Target, a molybdopterin dinucleotide-binding domain-containing protein from the Asgard group: MVTIMSEPIDVLEVILTTGRTIEQGITLAGIKISEEAREATGVCFMDPRDMDKLRLVANQNIEVRTTVGKIVVQAKESKDAPHEGIIFIPLGIYANWIIPTGKAGIGVPRFKGVKATIRKTKKSVPKVEDLIAKLLVVKNKEK

Starting design, a 92-residue minibinder: SRLERLSYKILETMPDVDQLADAMLRVYRIMKDAKSAEDIQKNLKEWIEEVMGGDPRAKEILEALKTPEMWADMANIIFLKAIMAYKKRVGW

Modelled complex:
């Protein structure tokens, strides 16, 4: 026990999943999409036990990394616990940023997911405009 | 789903990465500037008519989207599908 306390776990290995939230299904009107989309989809729902392992509290930001990239989202406590080792980022640009195109989250099997790592970060959740701009720069380099 | 299949018909008219980028930006702006689902319906319908003009598949799309909420869903689907198609085309 003492050994664990002296070397805190800074990185958590998880399975990343995505899908529509109840909120998206009910209120998917697109009103003021830039801030509402960031607040609604730039989040990651975590099991409380996983949050405890990283010493996270709700609304702190995390960096989620997969083989295709990384994204900063805001951690939220899941209402559907227990699902230790599984995280959920709502369907949107943030989830699609780090999910490989062959496994795109729209309509894919639940809980299939992809391997990811999580760490705490002081970085901000990026604006949707900034993500779009980064994507367009990649096009210029891959021609 | 049916909306996803219809969104694919729209994106098939955009073989170039520049057209996909324009779709991504235009649909995002439509959603961002909207004050209601009716705003999205109006502006997305205009955009679809612009990009699909005389394509007979446009009529099928317009007839299938009966409520403003369905138009808002379509905007989100097109936006996300355009992102995924773009990533695939540029080798992300």
């Amino acid at each position: 026990m003492v050994t664990i306390m002296s070397e805190p776990i800074d990185v958590l290995e998880v399975i990343l999943t995505t899908g529509r939230t109840i909120e998206q299904g009910i209120t998917l009107a697109g009103i003021k999409i830039s801030e509402e989309a960031r607040e609604a989809t730039g989040v990651c729902f975590m099991d409380p036990r996983d949050m405890d392992k990283l010493r996270l509290v709700a609304n702190q930001n995390i960096e989620v990394r997969t083989t295709v990239g990384k994204i900063v989202v805001q951690a939220k406590e899941s209402k559907d616990a227990p699902h230790e080792g599984i995280i959920f980022i709502p369907l949107g640009i943030y989830a699609n940023w780090i999910i490989p195109t062959g496994k795109a989250g729209i309509g894919v099997p639940r809980f299939k997911g992809v391997k990811a790592t999580i760490r705490k970060t002081k970085k901000s959740v990026p604006k949707v405009e900034d993500l779009i701009a980064k994507l367009l720069v990649v096009k210029n380099k891959e021609k | 789903s049916r909306l996803e299949r219809l969104s694919y018909k729209i994106l098939e008219t955009m073989p170039d990465v520049d057209q996909l980028a324009d779709a991504m930006l235009r649909v995002y702006r439509i959603m961002k500037d909207a004050k209601s689902a009716e705003d999205i319906q109006k502006n997305l319908k205009e955009w679809i008519e612009e990009v699909m003009g005389g394509d007979p598949r446009a009529k099928e799309i317009l007839e299938a989207l009966k409520t403003p909420e369905m138009w808002a869903d379509m905007a989100n689907i097109i936006f996300l599908k355009a992102i995924m198609a773009y990533k695939k085309r540029v080798g992300w």

The site combines a hydrophobic helical surface, including target I93, I132, L135 and L136, with a loop running from I99 to P109. Charged target residues E129 and K139 flank it. The binder meets the site mainly through helices 2 and 5. All structures and outcomes here are computed, with each design judged at its modelled interface, and nothing is measured.

## Design 1: M31R

What does arginine do in place of M31 in binder helix 2?

Prediction: M31R ranks about the same as the start and is not kept. Methionine rests against target I33, whereas arginine only grazes target K32 and I33, suggesting that this hydrophobic contact contributes little.

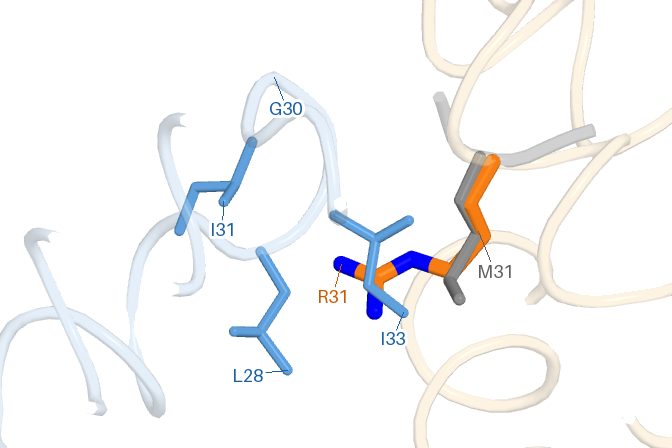
M31R, with the old side chain gray, the new one orange, and target L28, G30, I31 and I33 blue. The close-ups each come from a single predicted structure, whose polar contacts are dashed; the text follows the consensus of the predictions, so the two can differ.

## Design 2: L25E

How does a negative charge fare at binder position 25, also in helix 2?

Prediction: L25E leaves the ranking essentially unchanged, so leucine stays. Leucine touches target I132 and L136, while glutamate holds only L136. Its methylene groups may partly stand in for leucine.

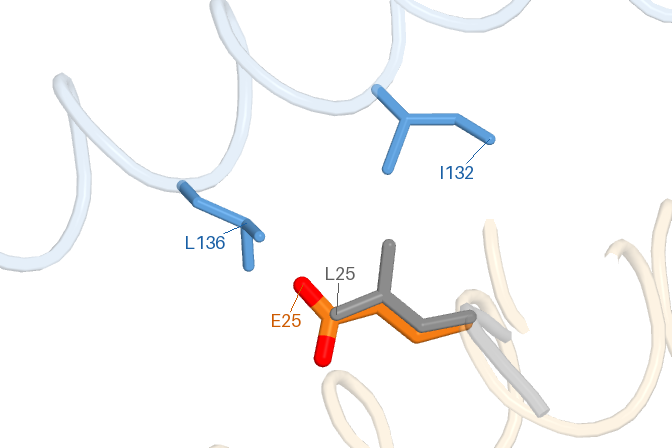
L25E beside target I132 and L136.

## Design 3: L25Y

What about tyrosine at the same position?

Prediction: L25Y ranks worse than the start. The model cannot place this design reliably, so what replaces leucine's contacts with target I132 and L136 is unknown. Since glutamate is tolerated, the ring's bulk is a likelier problem than its polarity.

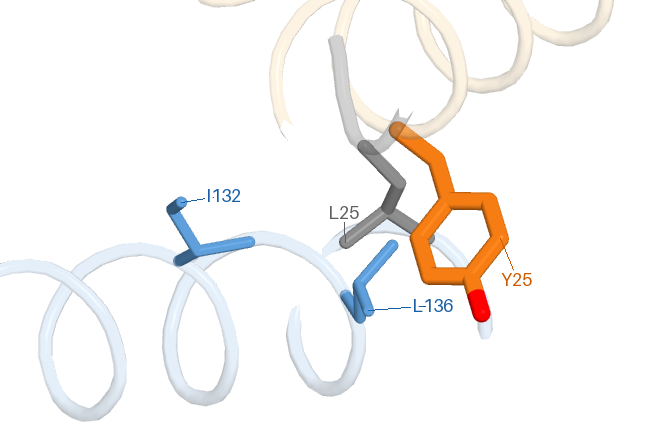
L25Y with target I132 and L136.

## Design 4: K81N

What happens when K81 in binder helix 5 becomes asparagine?

Prediction: K81N is predicted to bind far better and becomes the best design so far. Lysine lies against target I106, which asparagine hardly reaches. Elsewhere, binder Y8 gains target I106, binder K88 gains target T101, and binder L80 forms a backbone hydrogen bond to target N96, although binder M84 and W92 lose target I106 and V138, respectively. A shorter, neutral side chain may let the target loop settle against the binder.

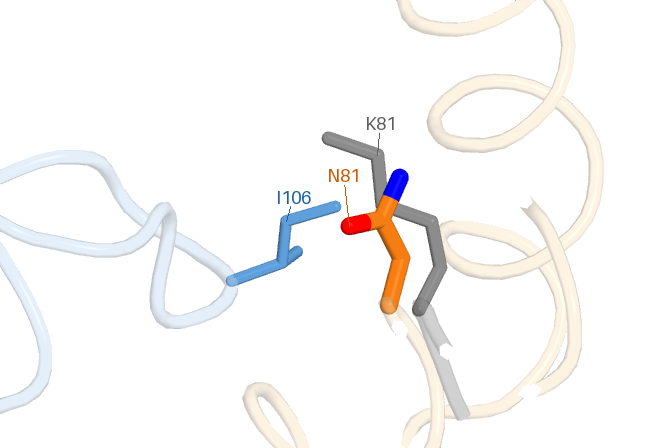
K81N next to target I106.

## Design 5: K32S

With K81N carried forward, what does serine do at position 32 of binder helix 2?

Prediction: K32S is disfavored by the calculation. Lysine makes a salt bridge with target E129 and a backbone hydrogen bond to target S34. Serine makes neither and merely brushes the target's own K32. The lost charge pair is a likely cause.

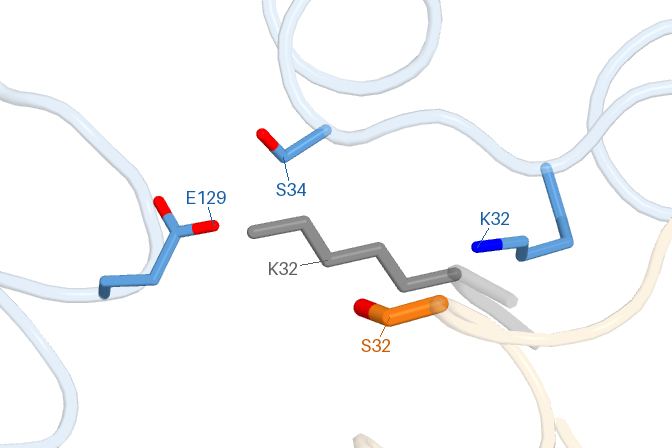
Binder K32S among target K32, S34 and E129.

## Design 6: K88D

How does reversing the charge of K88 in binder helix 5 with aspartate affect the complex?

Prediction: K88D ties with the best design so far and is not adopted. Lysine contacts target T101, G105 and G107 and hydrogen-bonds to the backbone of target K103. Aspartate keeps only T101, adding a hydrogen bond to it. New contacts from binder Y86 and W92 may help offset the losses.

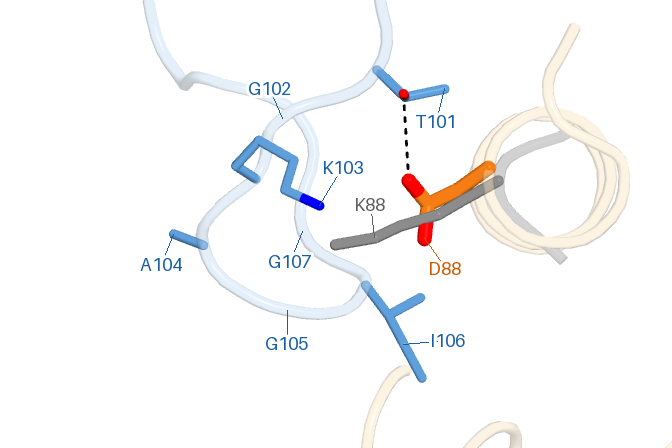
K88D by the target loop from T101 to G107.

## Design 7: Y28F

What follows when phenylalanine replaces Y28 in binder helix 2?

Prediction: Y28F is predicted to destabilize the complex. The ring still meets target V128, E129 and I132 and adds target I33, but without a hydroxyl it cannot hydrogen-bond to E129. That bond appears to be worth more than the added packing.

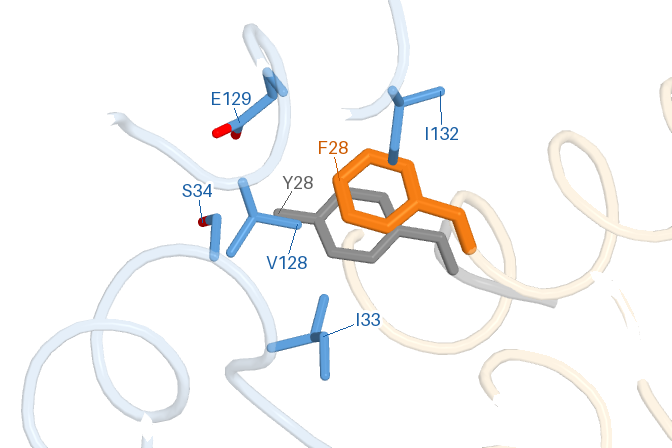
Y28F with target I33, S34, V128, E129 and I132.

## Design 8: K32N

How does asparagine compare with lysine at binder position 32?

Prediction: K32N ranks worse than the best design so far. Asparagine hydrogen-bonds to target S34 but loses the salt bridge with target E129. Together with K32S, this suggests that polarity alone cannot replace lysine's reach and charge.

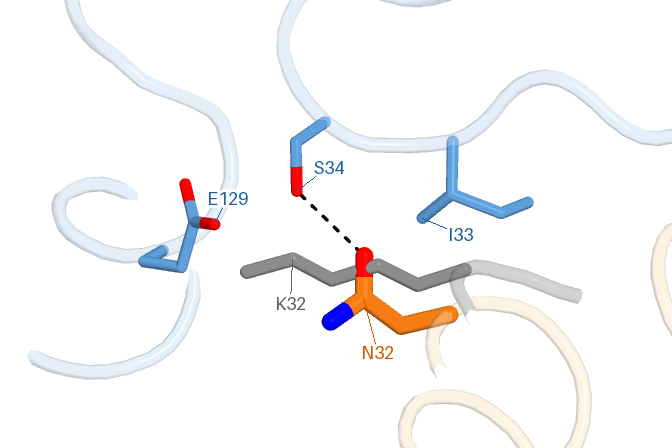
K32N near target I33, S34 and E129.

## Design 9: K88E

What does the longer acid, glutamate, do at binder position 88?

Prediction: The calculation is indifferent to K88E, and lysine stays. Of lysine's loop contacts, glutamate retains only target T101, while binder A72, Y86 and V90 gain contacts elsewhere. With both acids tolerated, a positive charge seems unnecessary here.

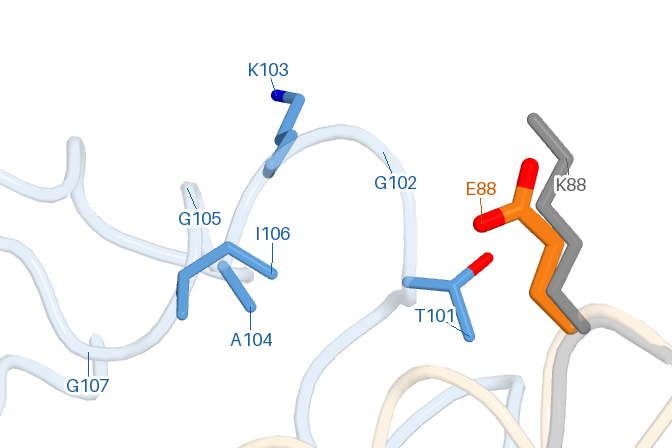
K88E alongside target residues T101 to G107.

## Design 10: Y28D

What if binder Y28 becomes aspartate?

Prediction: Y28D is predicted to bind worse. Aspartate finds a salt bridge with target R38 and still touches target I132, but gives up target V128 and E129, including the hydrogen bond. The new charge pair apparently cannot repay the loss of the ring and hydroxyl.

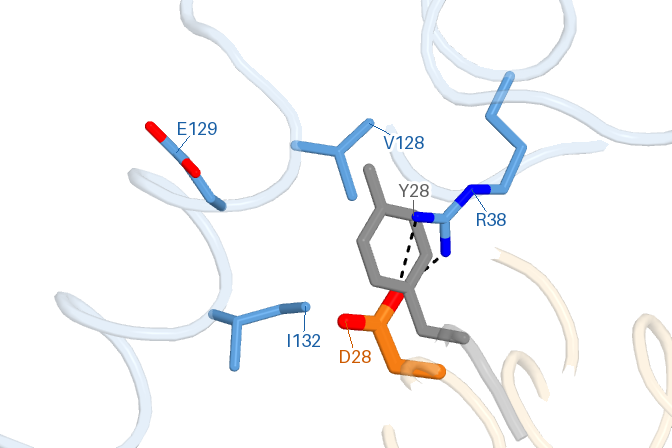
Y28D with target R38, V128, E129 and I132.

## Design 11: A37S

What is the effect of serine in place of A37 in binder helix 3?

Prediction: A37S ranks better and joins K81N in the best design so far. Alanine skims target L28, and serine has no consistent target contact. Binder L11, A72 and N76 gain contacts with target I106, A29 and L28, respectively, but serine's own contacts do not explain the result.

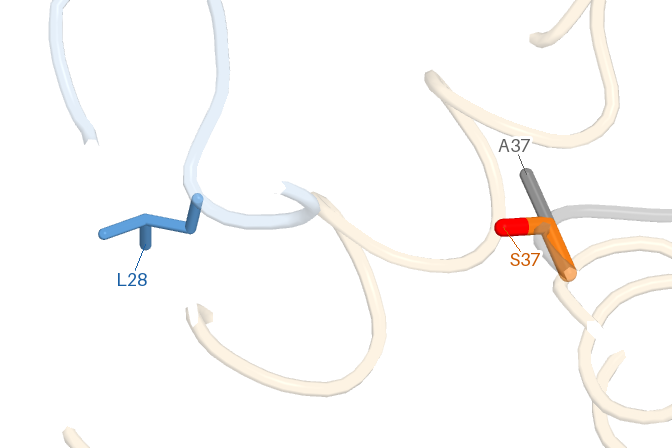
A37S near target L28.

## Design 12: Y86V

How does valine fare in place of Y86 in binder helix 5?

Prediction: Y86V is favored by the calculation and is carried forward. Tyrosine lies against target L135 and L136 and hydrogen-bonds to the L135 backbone. Valine keeps only the packing with L135, while binder V90 gains target E142. A compact hydrophobic group may fit more easily against this target helix.

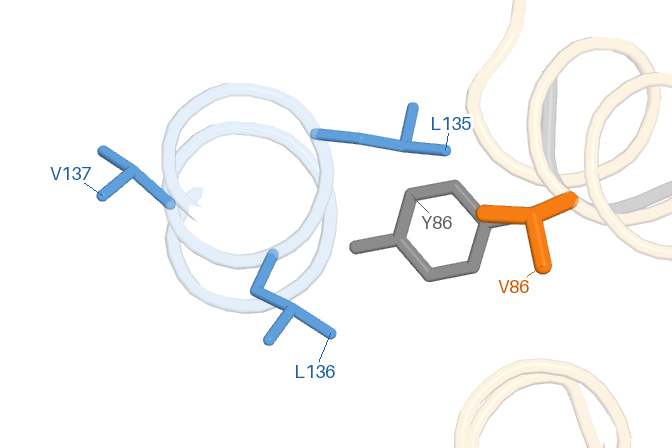
Y86V beside target L135, L136 and V137.

## Design 13: Y28I

What does a branched hydrophobic residue, isoleucine, do at binder position 28?

Prediction: Y28I ranks far worse than the best design so far. Tyrosine spans target I33, V128, E129 and I132, whereas this design's placement is too uncertain to assign contacts. Hydrophobicity alone seems a poor substitute for tyrosine's shape and hydrogen bond.

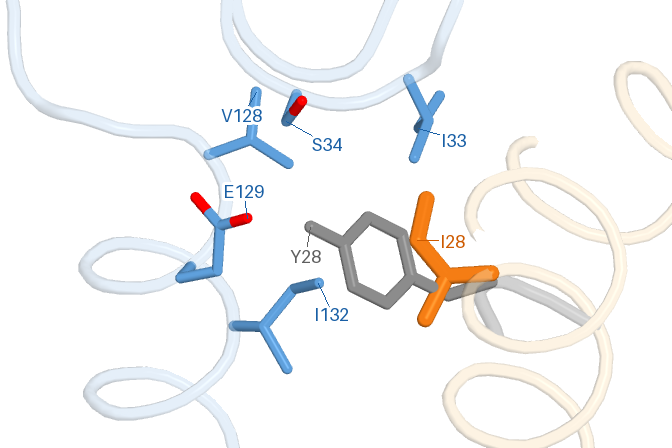
Y28I laid onto the earlier design's pose, with target I33, S34, V128, E129 and I132.

## Design 14: S37A

With Y86V present, what happens when binder S37 returns to alanine?

Prediction: S37A makes no appreciable difference, so serine stays. A faint contact with target A29 gives way to one with target L28, and binder N76 loses L28. The earlier benefit of serine is therefore uncertain and may depend on the surrounding sequence.

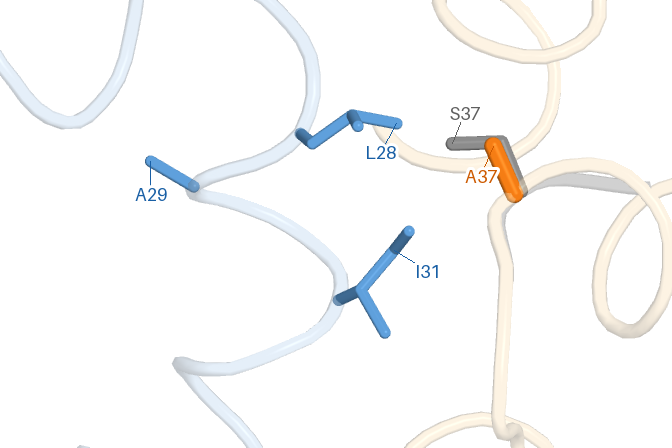
S37A near target L28, A29 and I31.

## Design 15: F79K

How does lysine do in place of F79 in binder helix 5?

Prediction: F79K is strongly disfavored by the calculation. Phenylalanine sits against target I132, and the lysine design yields no dependable arrangement of the complex. Burying a charge against this hydrophobic surface is a plausible cause, though no contacts confirm it.

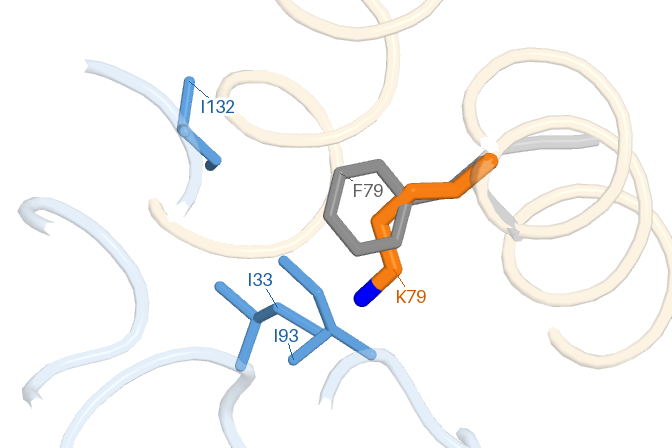
F79K laid onto the earlier design's pose, with target I33, I93 and I132.

## Design 16: V86S

What if binder V86 becomes the smaller, polar serine?

Prediction: V86S is predicted to bind far worse. Serine scarcely reaches valine's partner, target L135. Binder A21, L25 and F79 gain hydrophobic contacts, but binder Y8 and L11 lose target V108 and I106, respectively. Taken with Y86V, this suggests that the position suits a compact side chain that still covers L135.

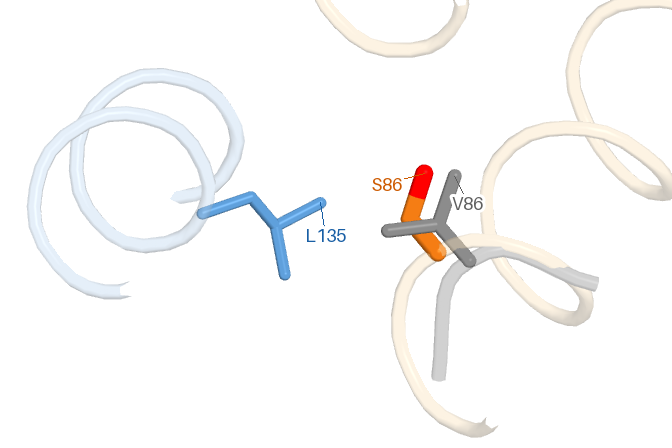
V86S next to target L135.

## Design 17: M84D

What does aspartate do in place of M84 in binder helix 5?

Prediction: M84D is predicted to destabilize the complex greatly. Methionine nestles among target N96, I99, T101, V108 and P109, while aspartate only grazes N96 and T101. The backbone hydrogen bond from binder L80 to target N96 also disappears. A short, charged side chain probably leaves this partly hydrophobic pocket unfilled.

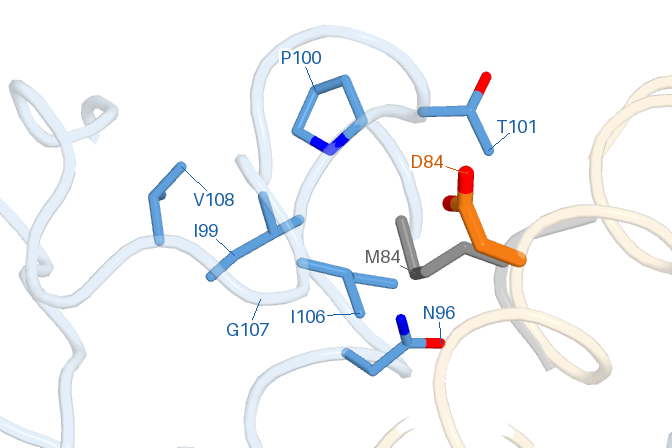
M84D among target N96, I99, P100, T101, I106, G107 and V108.

## The final design

The best design overall is K81N/A37S/Y86V, which ranks far better than the start.

Final sequence: SRLERLSYKILETMPDVDQLADAMLRVYRIMKDAKSSEDIQKNLKEWIEEVMGGDPRAKEILEALKTPEMWADMANIIFLNAIMAVKKRVGW

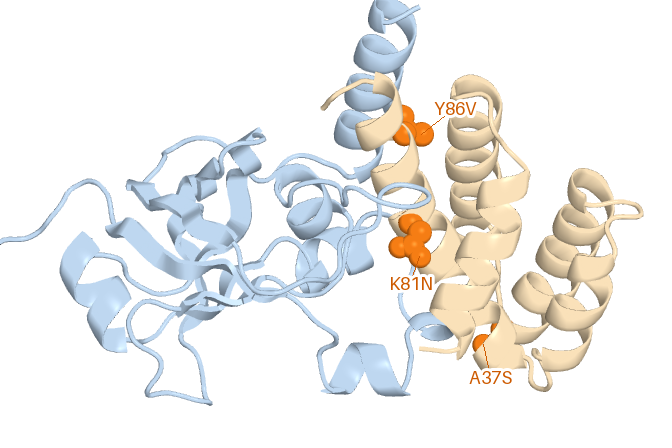
The final complex, with the target pale blue, the binder pale orange, and the K81N/A37S/Y86V side chains as orange spheres.

On binder helix 2, the predictions favor tyrosine at 28 and lysine at 32, which engage target E129 through a hydrogen bond and a salt bridge. On helix 5, they favor hydrophobic side chains: binder F79 against target I132, binder M84 in the target loop, and a compact valine at 86 against target L135. At binder position 81, short, neutral asparagine is strongly preferred to lysine.

The calculation tolerates acids at binder positions 25 and 88 and arginine at 31, and its support for serine at 37 is mixed. It argues against tyrosine at 25, replacing Y28, removing the charge at 32, adding charge at 79 or 84, and shrinking position 86 to serine.